Engineer: The target is an amino acid-binding ACT domain-containing protein from Pseudomonadota: MYDLQFHLMNRPGTLAELGEAMGRAGVPFEGGGVFSNGDQAIAHFLFLDGEAAARAAAEAGIPVIAIRNPLIRRLKQGTPGQLGAISRALAEAGVNVLVQYSDHRNRLVLICDQEDVARRVTEEWSVGDDLPIEAQ

The starting nanobody, numbered sequentially, is: QLQLVESGGGLVQAGGSMRLSCAASGSIIRDEMGWHRQAPGKQRELVAAIGRKGAYYDDSVKGRFTISRDNTKNTVYLQMNSLKVEDTAVYYCARRPLEEPLRLYWGQGTQVTVSS

In silico complex, binder last:
Amino acid sequence: MYDLQFHLMNRPGTLAELGEAMGRAGVPFEGGGVFSNGDQAIAHFLFLDGEAAARAAAEAGIPVIAIRNPLIRRLKQGTPGQLGAISRALAEAGVNVLVQYSDHRNRLVLICDQEDVARRVTEEWSVGDDLPIEAQ
Amino acid sequence: QLQLVESGGGLVQAGGSMRLSCAASGSIIRDEMGWHRQAPGKQRELVAAIGRKGAYYDDSVKGRFTISRDNTKNTVYLQMNSLKVEDTAVYYCARRPLEEPLRLYWGQGTQVTVSS
Repeated sequence: MYDLQFHLMNRPGTLAELGEAMGRAGVPFEGGGVFSNGDQAIAHFLFLDGEAAARAAAEAGIPVIAIRNPLIRRLKQGTPGQLGAISRALAEAGVNVLVQYSDHRNRLVLICDQEDVARRVTEEWSVGDDLPIEAQ
Repeated sequence: QLQLVESGGGLVQAGGSMRLSCAASGSIIRDEMGWHRQAPGKQRELVAAIGRKGAYYDDSVKGRFTISRDNTKNTVYLQMNSLKVEDTAVYYCARRPLEEPLRLYWGQGTQVTVSS
């Protein structure tokens, strides 16, 4: 999974241009968000195929600011306090969360300033590659 | 591997101007090109980028710096005006090739020092 960071002009149509570029290339979004910051917007979007996403952006002339492999974790759905618990574990280890959002499978997506430490202290929320289809 | 060679750095007084150049060993017309900078003890940060349809500038340099390209010379420029002491850094040319979009290729860097 790849997180691509974009900076968009904070005006009508700029997110549509990005979405249309990915659509023309057949590249699905797996998660993300856009947050305004003055006359620009900071955008982070998750892709399974980071190379195809970066190529689609380049062909559309949209700069890619950064490309990262984010930390992906699973919080128990319907249990309050889970974000607080994982965020407290990170804070106690001195890890700053730079970016946080959810993907289309209700997984927590994180970008941190200390990736290896973040990975270790959040291991209890780690995800498997696939859940067993026949869980009994 | 494509080579990127920066030039034009040096010492300049605050309020002054400087032009950096980055010569590429091959065609850059389809690539995203950029300038990054790294001050001592800090992480490398994107300053400006140029693609086929336009340019991006970090807020700290917008209105003062201009990125441009000459595709006939395979060269990218960074015109830096109204320089501030906080612009002091090593400046790196970066290339994101269309055929390898997950990779950035870097030059060796050129020092820019802005004195008050």

Analyst: Every structure and binding outcome here is computed rather than measured.

Engineer: Are K53V, Y56S and L102H together likely to strengthen binding?

Analyst: No, they probably weaken it greatly. In the starting binder, Lys53 rests on target Ala60 and Gly61, Tyr56 on target His7 and Ile65, and Leu102 on target Tyr2, Gly50, Glu51 and Ile67. The variant has no reliable pose, and no single substitution can be blamed.

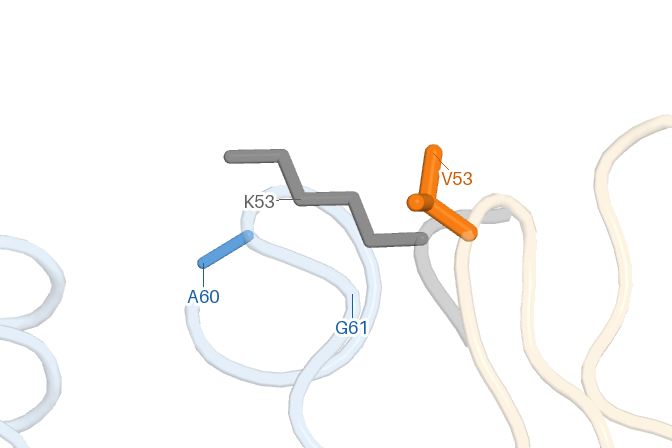
K53V overlaid on the earlier pose, with the old side chain gray, the new one orange, and target Ala60 and Gly61 blue. Here and below, any dashes link polar atoms that lie close in one sampled model; the text goes by what most predictions agree on, which may be fewer bonds.

Engineer: Does L98D with P101R bind better or worse than the working design?

Analyst: Far worse, by prediction. In CDR3, Leu98 touches target Ala58, and Pro101 meets target Glu51, Ala54 and Arg55. Charges may suit this alanine-rich helix face poorly, though the variant cannot be placed confidently.

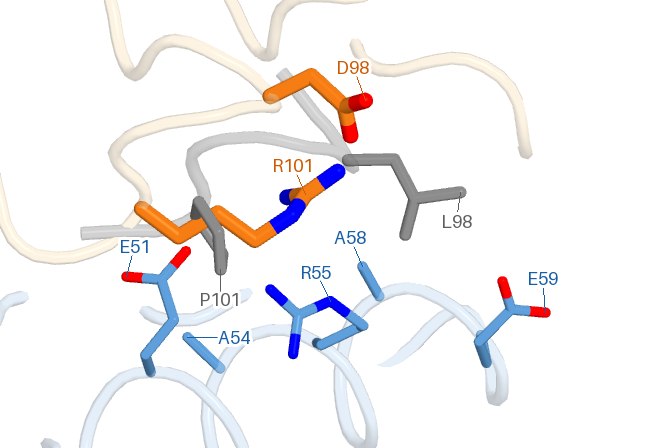
P101R and L98D beside target Glu51, Ala54, Arg55, Ala58 and Glu59.

Engineer: Would I regret ordering R96I, L98D and L102I together?

Analyst: Probably; predicted binding falls sharply. Binder Arg96 only grazes target Val64 and Ile67, while both leucines supply packing. Added charge or altered branching could spoil that fit, but no dependable pose shows how.

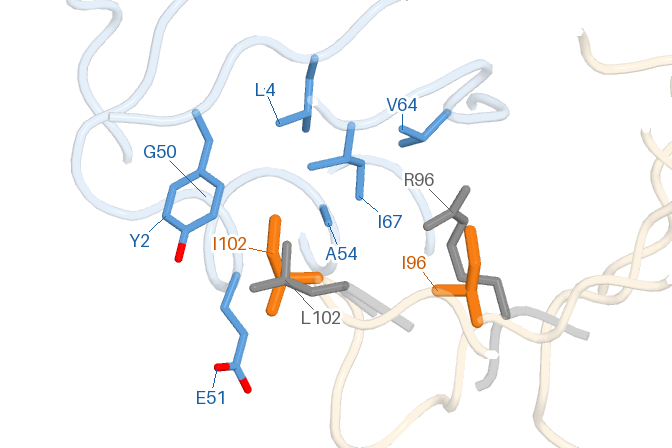
L102I and R96I near target Tyr2, Gly50, Glu51, Val64 and Ile67.

Engineer: Is I29S likely to strengthen binding?

Analyst: No, it is probably neutral. Neither isoleucine nor serine at this CDR1 position keeps steady contact with the target, which may explain the tolerance. The working design retains Ile29.

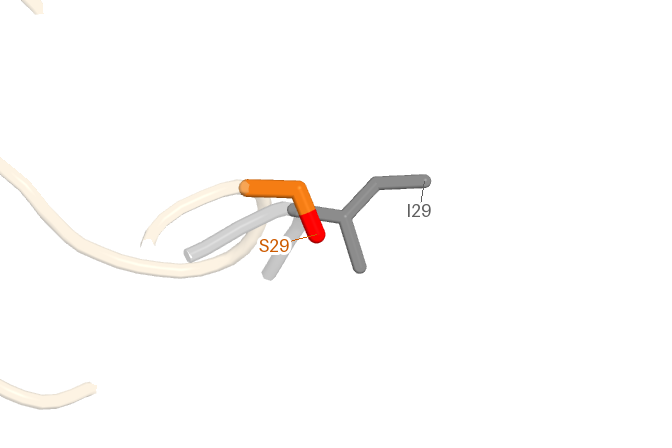
I29S, with no target residue close enough to draw.

Engineer: I'm considering E32N, R96K and L102T together. Better or worse?

Analyst: Much worse, as modelled, with no trustworthy pose. Binder Glu32 originally lies against target Pro63 and hydrogen-bonds to the Val64 backbone. Asparagine may not reach as far, and threonine offers less nonpolar surface than leucine, but the three effects are inseparable.

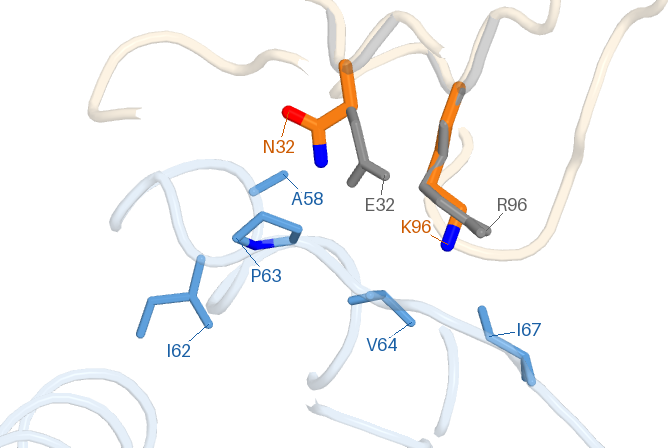
E32N and R96K overlaid on the earlier pose, near target Pro63, Val64 and Ile67.

Engineer: Is the combination E32D, R96E and P101T something I'd regret?

Analyst: Probably; expected binding is far weaker. It shortens a hydrogen-bonding side chain, reverses a charge and removes the proline ring facing the target helix. Any of these could matter, and the resulting pose is uncertain.

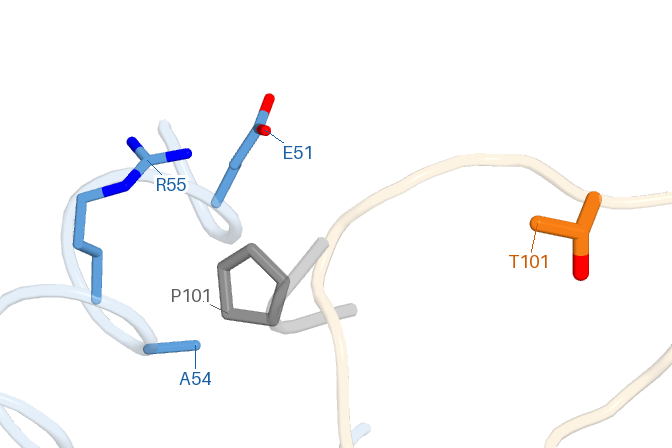
P101T overlaid on the earlier pose, beside target Glu51, Ala54 and Arg55.

Engineer: Is Y56R alone likely to strengthen binding?

Analyst: No, it probably weakens it severely. The variant cannot be positioned reliably, suggesting that target His7 and Ile65 favor tyrosine's flat ring over a flexible, charged chain. The starting sequence remains the working design.

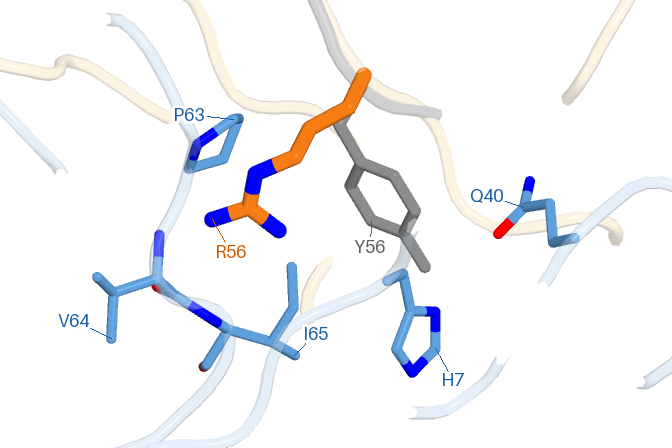
Y56R overlaid on the earlier pose, near target His7, Gln40 and Ile65.

Engineer: Does G51A bind better or worse?

Analyst: Far better, by prediction. Binder Gly51 has no stable target contact, whereas alanine reaches target Pro63, although binder Lys53 leaves target Ala60. The added methyl plausibly fills a small gap and may also steady CDR2. G51A enters the working design.

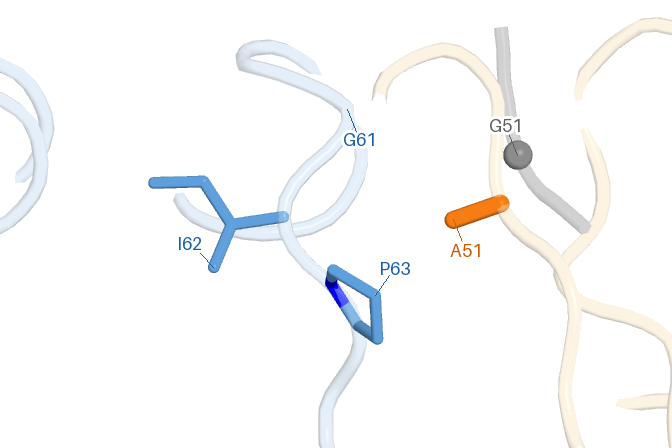
G51A beside target Gly61, Ile62 and Pro63.

Engineer: Would I regret adding L102Y?

Analyst: Probably; modelled binding gets worse. Tyrosine keeps leucine's target partners, Tyr2, Gly50, Glu51 and Ile67. Elsewhere, binder Arg96 loses target Ile67 and binder Pro101 loses target Glu51, while gains include a salt bridge from binder Lys53 to target Glu17. These mixed changes don't explain the decline. Leucine stays.

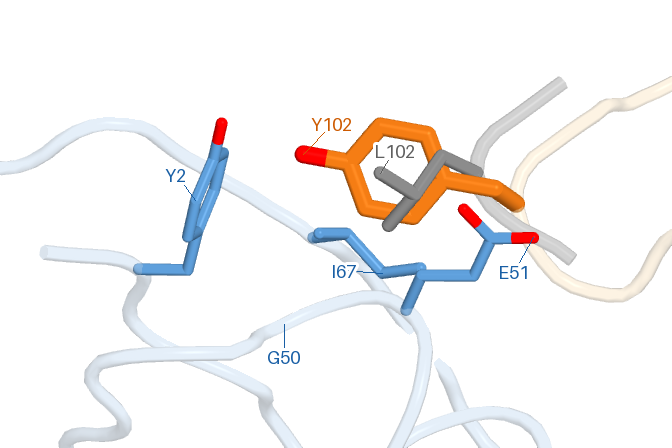
L102Y among target Tyr2, Gly50, Glu51 and Ile67.

Engineer: Is E32Q with L102F likely to strengthen binding?

Analyst: Yes, likely, and both carry forward. Binder Gln32 keeps the hydrogen bond to target Val64's backbone, so that bond needs no charge, and its packing moves from Val64 to Pro63. Binder Phe102 covers the same patch as leucine, while CDR2 gains contacts with target Ala60 and Ile62. A ring without tyrosine's hydroxyl may be easier to bury, but Gln32 could equally account for the gain.

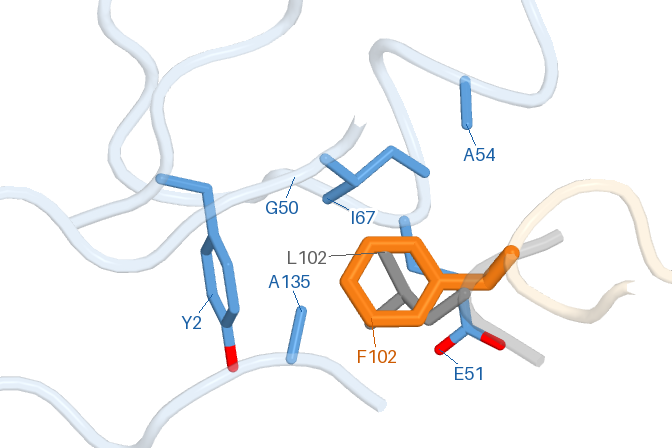
L102F among target Tyr2, Gly50, Glu51, Ala54 and Ile67.

Engineer: I'm weighing L98F, E99D and P101Y together. Better or worse than the working design?

Analyst: Better; predicted binding improves, and all three are kept. Binder Pro101 touches target Ala54, Arg55 and Ala58; tyrosine instead spans Ala54, Ala57, Ala58 and Val64 and hydrogen-bonds to the Ile62 backbone. The small alanines plausibly leave room for a ring. Binder Phe98 retains leucine's contacts with target Ala58 and Glu59, and position 99 makes no lasting contact either way. Tyr101 is a tempting explanation, but this trial doesn't isolate it.

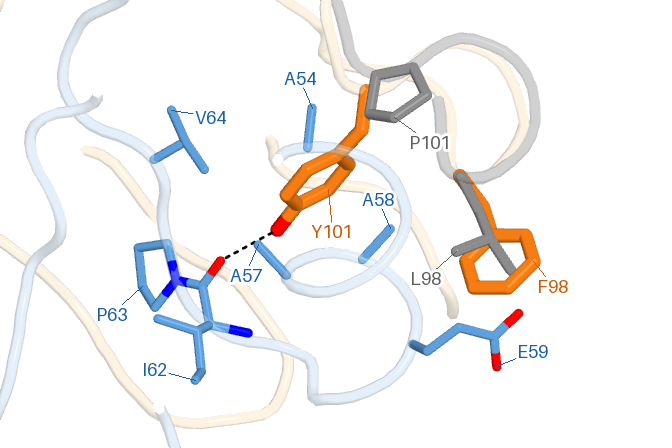
P101Y and L98F beside target Ala54, Ala57, Ala58, Glu59, Ile62 and Val64.

Engineer: Is Y101W something I'd regret ordering?

Analyst: Probably; computed binding drops. Tryptophan keeps the packing and also touches target Gly61 and Ile62, but loses the hydrogen bond to Ile62. Bonds from binder Arg52 to target Gly61 and binder Asp59 to target Asn37 also disappear. Tyrosine's polar fit seems worth more than extra bulk, and it stays.

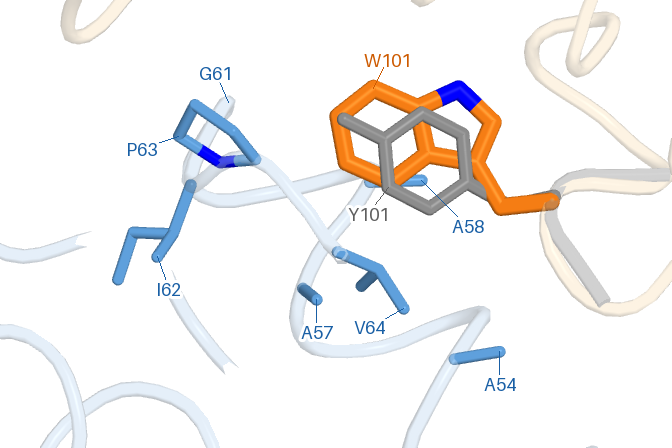
Y101W near target Ala54, Ala57, Ala58, Gly61, Ile62 and Val64.

Engineer: Is A51L likely to strengthen binding?

Analyst: No, it probably weakens it greatly. Leucine reaches beyond target Pro63 to Gly61 and Ile62, but neighboring binder Arg52 loses its hydrogen bonds to the target backbone at Glu59 and Gly61. A space that suits a methyl apparently cannot take leucine without displacing the loop.

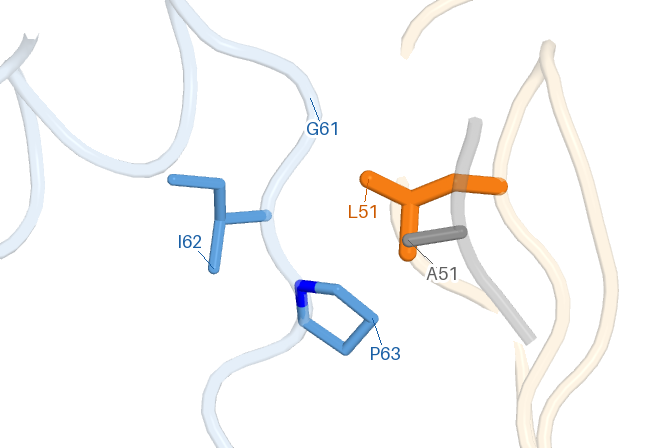
A51L against target Gly61, Ile62 and Pro63.

Engineer: Does R52G with F98L bind better or worse?

Analyst: Far worse, in the prediction. Glycine loses Arg52's hydrogen bonds and hardly meets the target, while binder residue 98 trades target Ala58 and Glu59 for Arg55. The pose shifts, and binder Lys53 releases target Ala60 and Gly61. New contacts, including a salt bridge from binder Arg30 to target Glu59, apparently don't compensate.

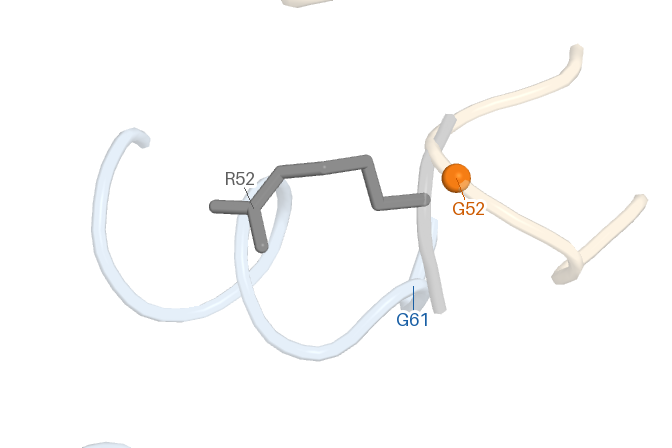
R52G near target Gly61, with the old binder overlaid on the new pose.

Engineer: Would I regret R52G by itself?

Analyst: Probably; predicted binding plunges even with Phe98 intact. The hydrogen bonds to target Glu59 and Gly61 vanish, as does binder Lys53's backbone bond to Gly61. Removing arginine's side chain may also loosen the loop that pairs with the target backbone.

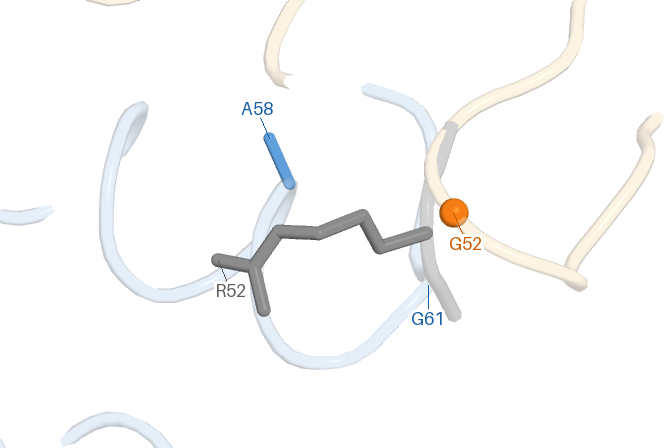
R52G near target Ala58 and Gly61, with the old binder overlaid on the new pose.

Engineer: Is Q32R with Y56V likely to strengthen binding?

Analyst: No, it probably weakens it drastically. Arginine may crowd glutamine's site at target Pro63 and Val64, and valine may be too short to cover target His7 and Ile65. Without a credible pose, both explanations are tentative.

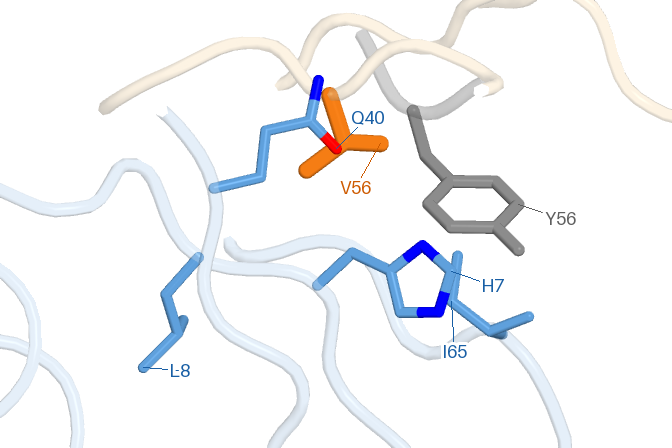
Y56V near target His7, Leu8, Gln40 and Ile65.

Engineer: Which design comes out best overall?

Analyst: The one carrying E32Q, G51A, L98F, E99D, P101Y and L102F, with a confidently modelled interface and far better predicted binding than the start: QLQLVESGGGLVQAGGSMRLSCAASGSIIRDQMGWHRQAPGKQRELVAAIARKGAYYDDSVKGRFTISRDNTKNTVYLQMNSLKVEDTAVYYCARRPFDEYFRLYWGQGTQVTVSS

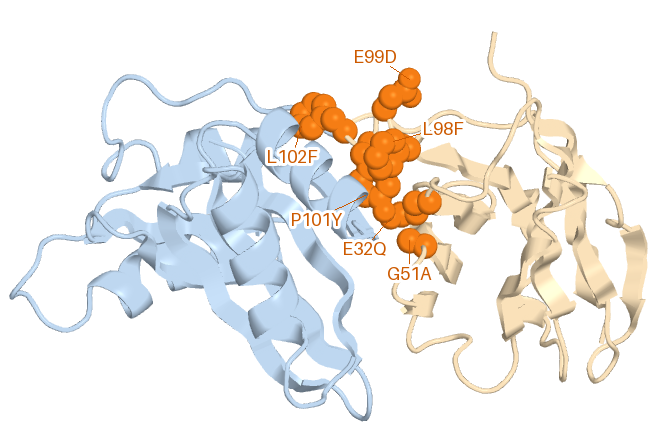
The final complex, with the target pale blue, the binder pale orange and side chains differing from the start as orange spheres.

Engineer: What does this target want from a binder?

Analyst: The predictions favor hydrogen bonds to the target backbone between Glu59 and Val64, supplied by binder Gln32, Arg52, Lys53, Arg96 and Tyr101. Around those, they favor closely sized packing: alanine at binder position 51 against target Pro63, tyrosine at 56 over target His7 and Ile65, and tyrosine at 101 along the target's helical alanines. Phenylalanines fit binder positions 98 and 102, though their support, like Gln32's, comes only from combined substitutions.

In the binder, the predictions argue against glycine or leucine at 51, glycine at 52, arginine at 56, tryptophan at 101 and tyrosine at 102, and less certainly against charges at 98 and 101. Extra bulk appears unhelpful when it costs bonds to the target backbone.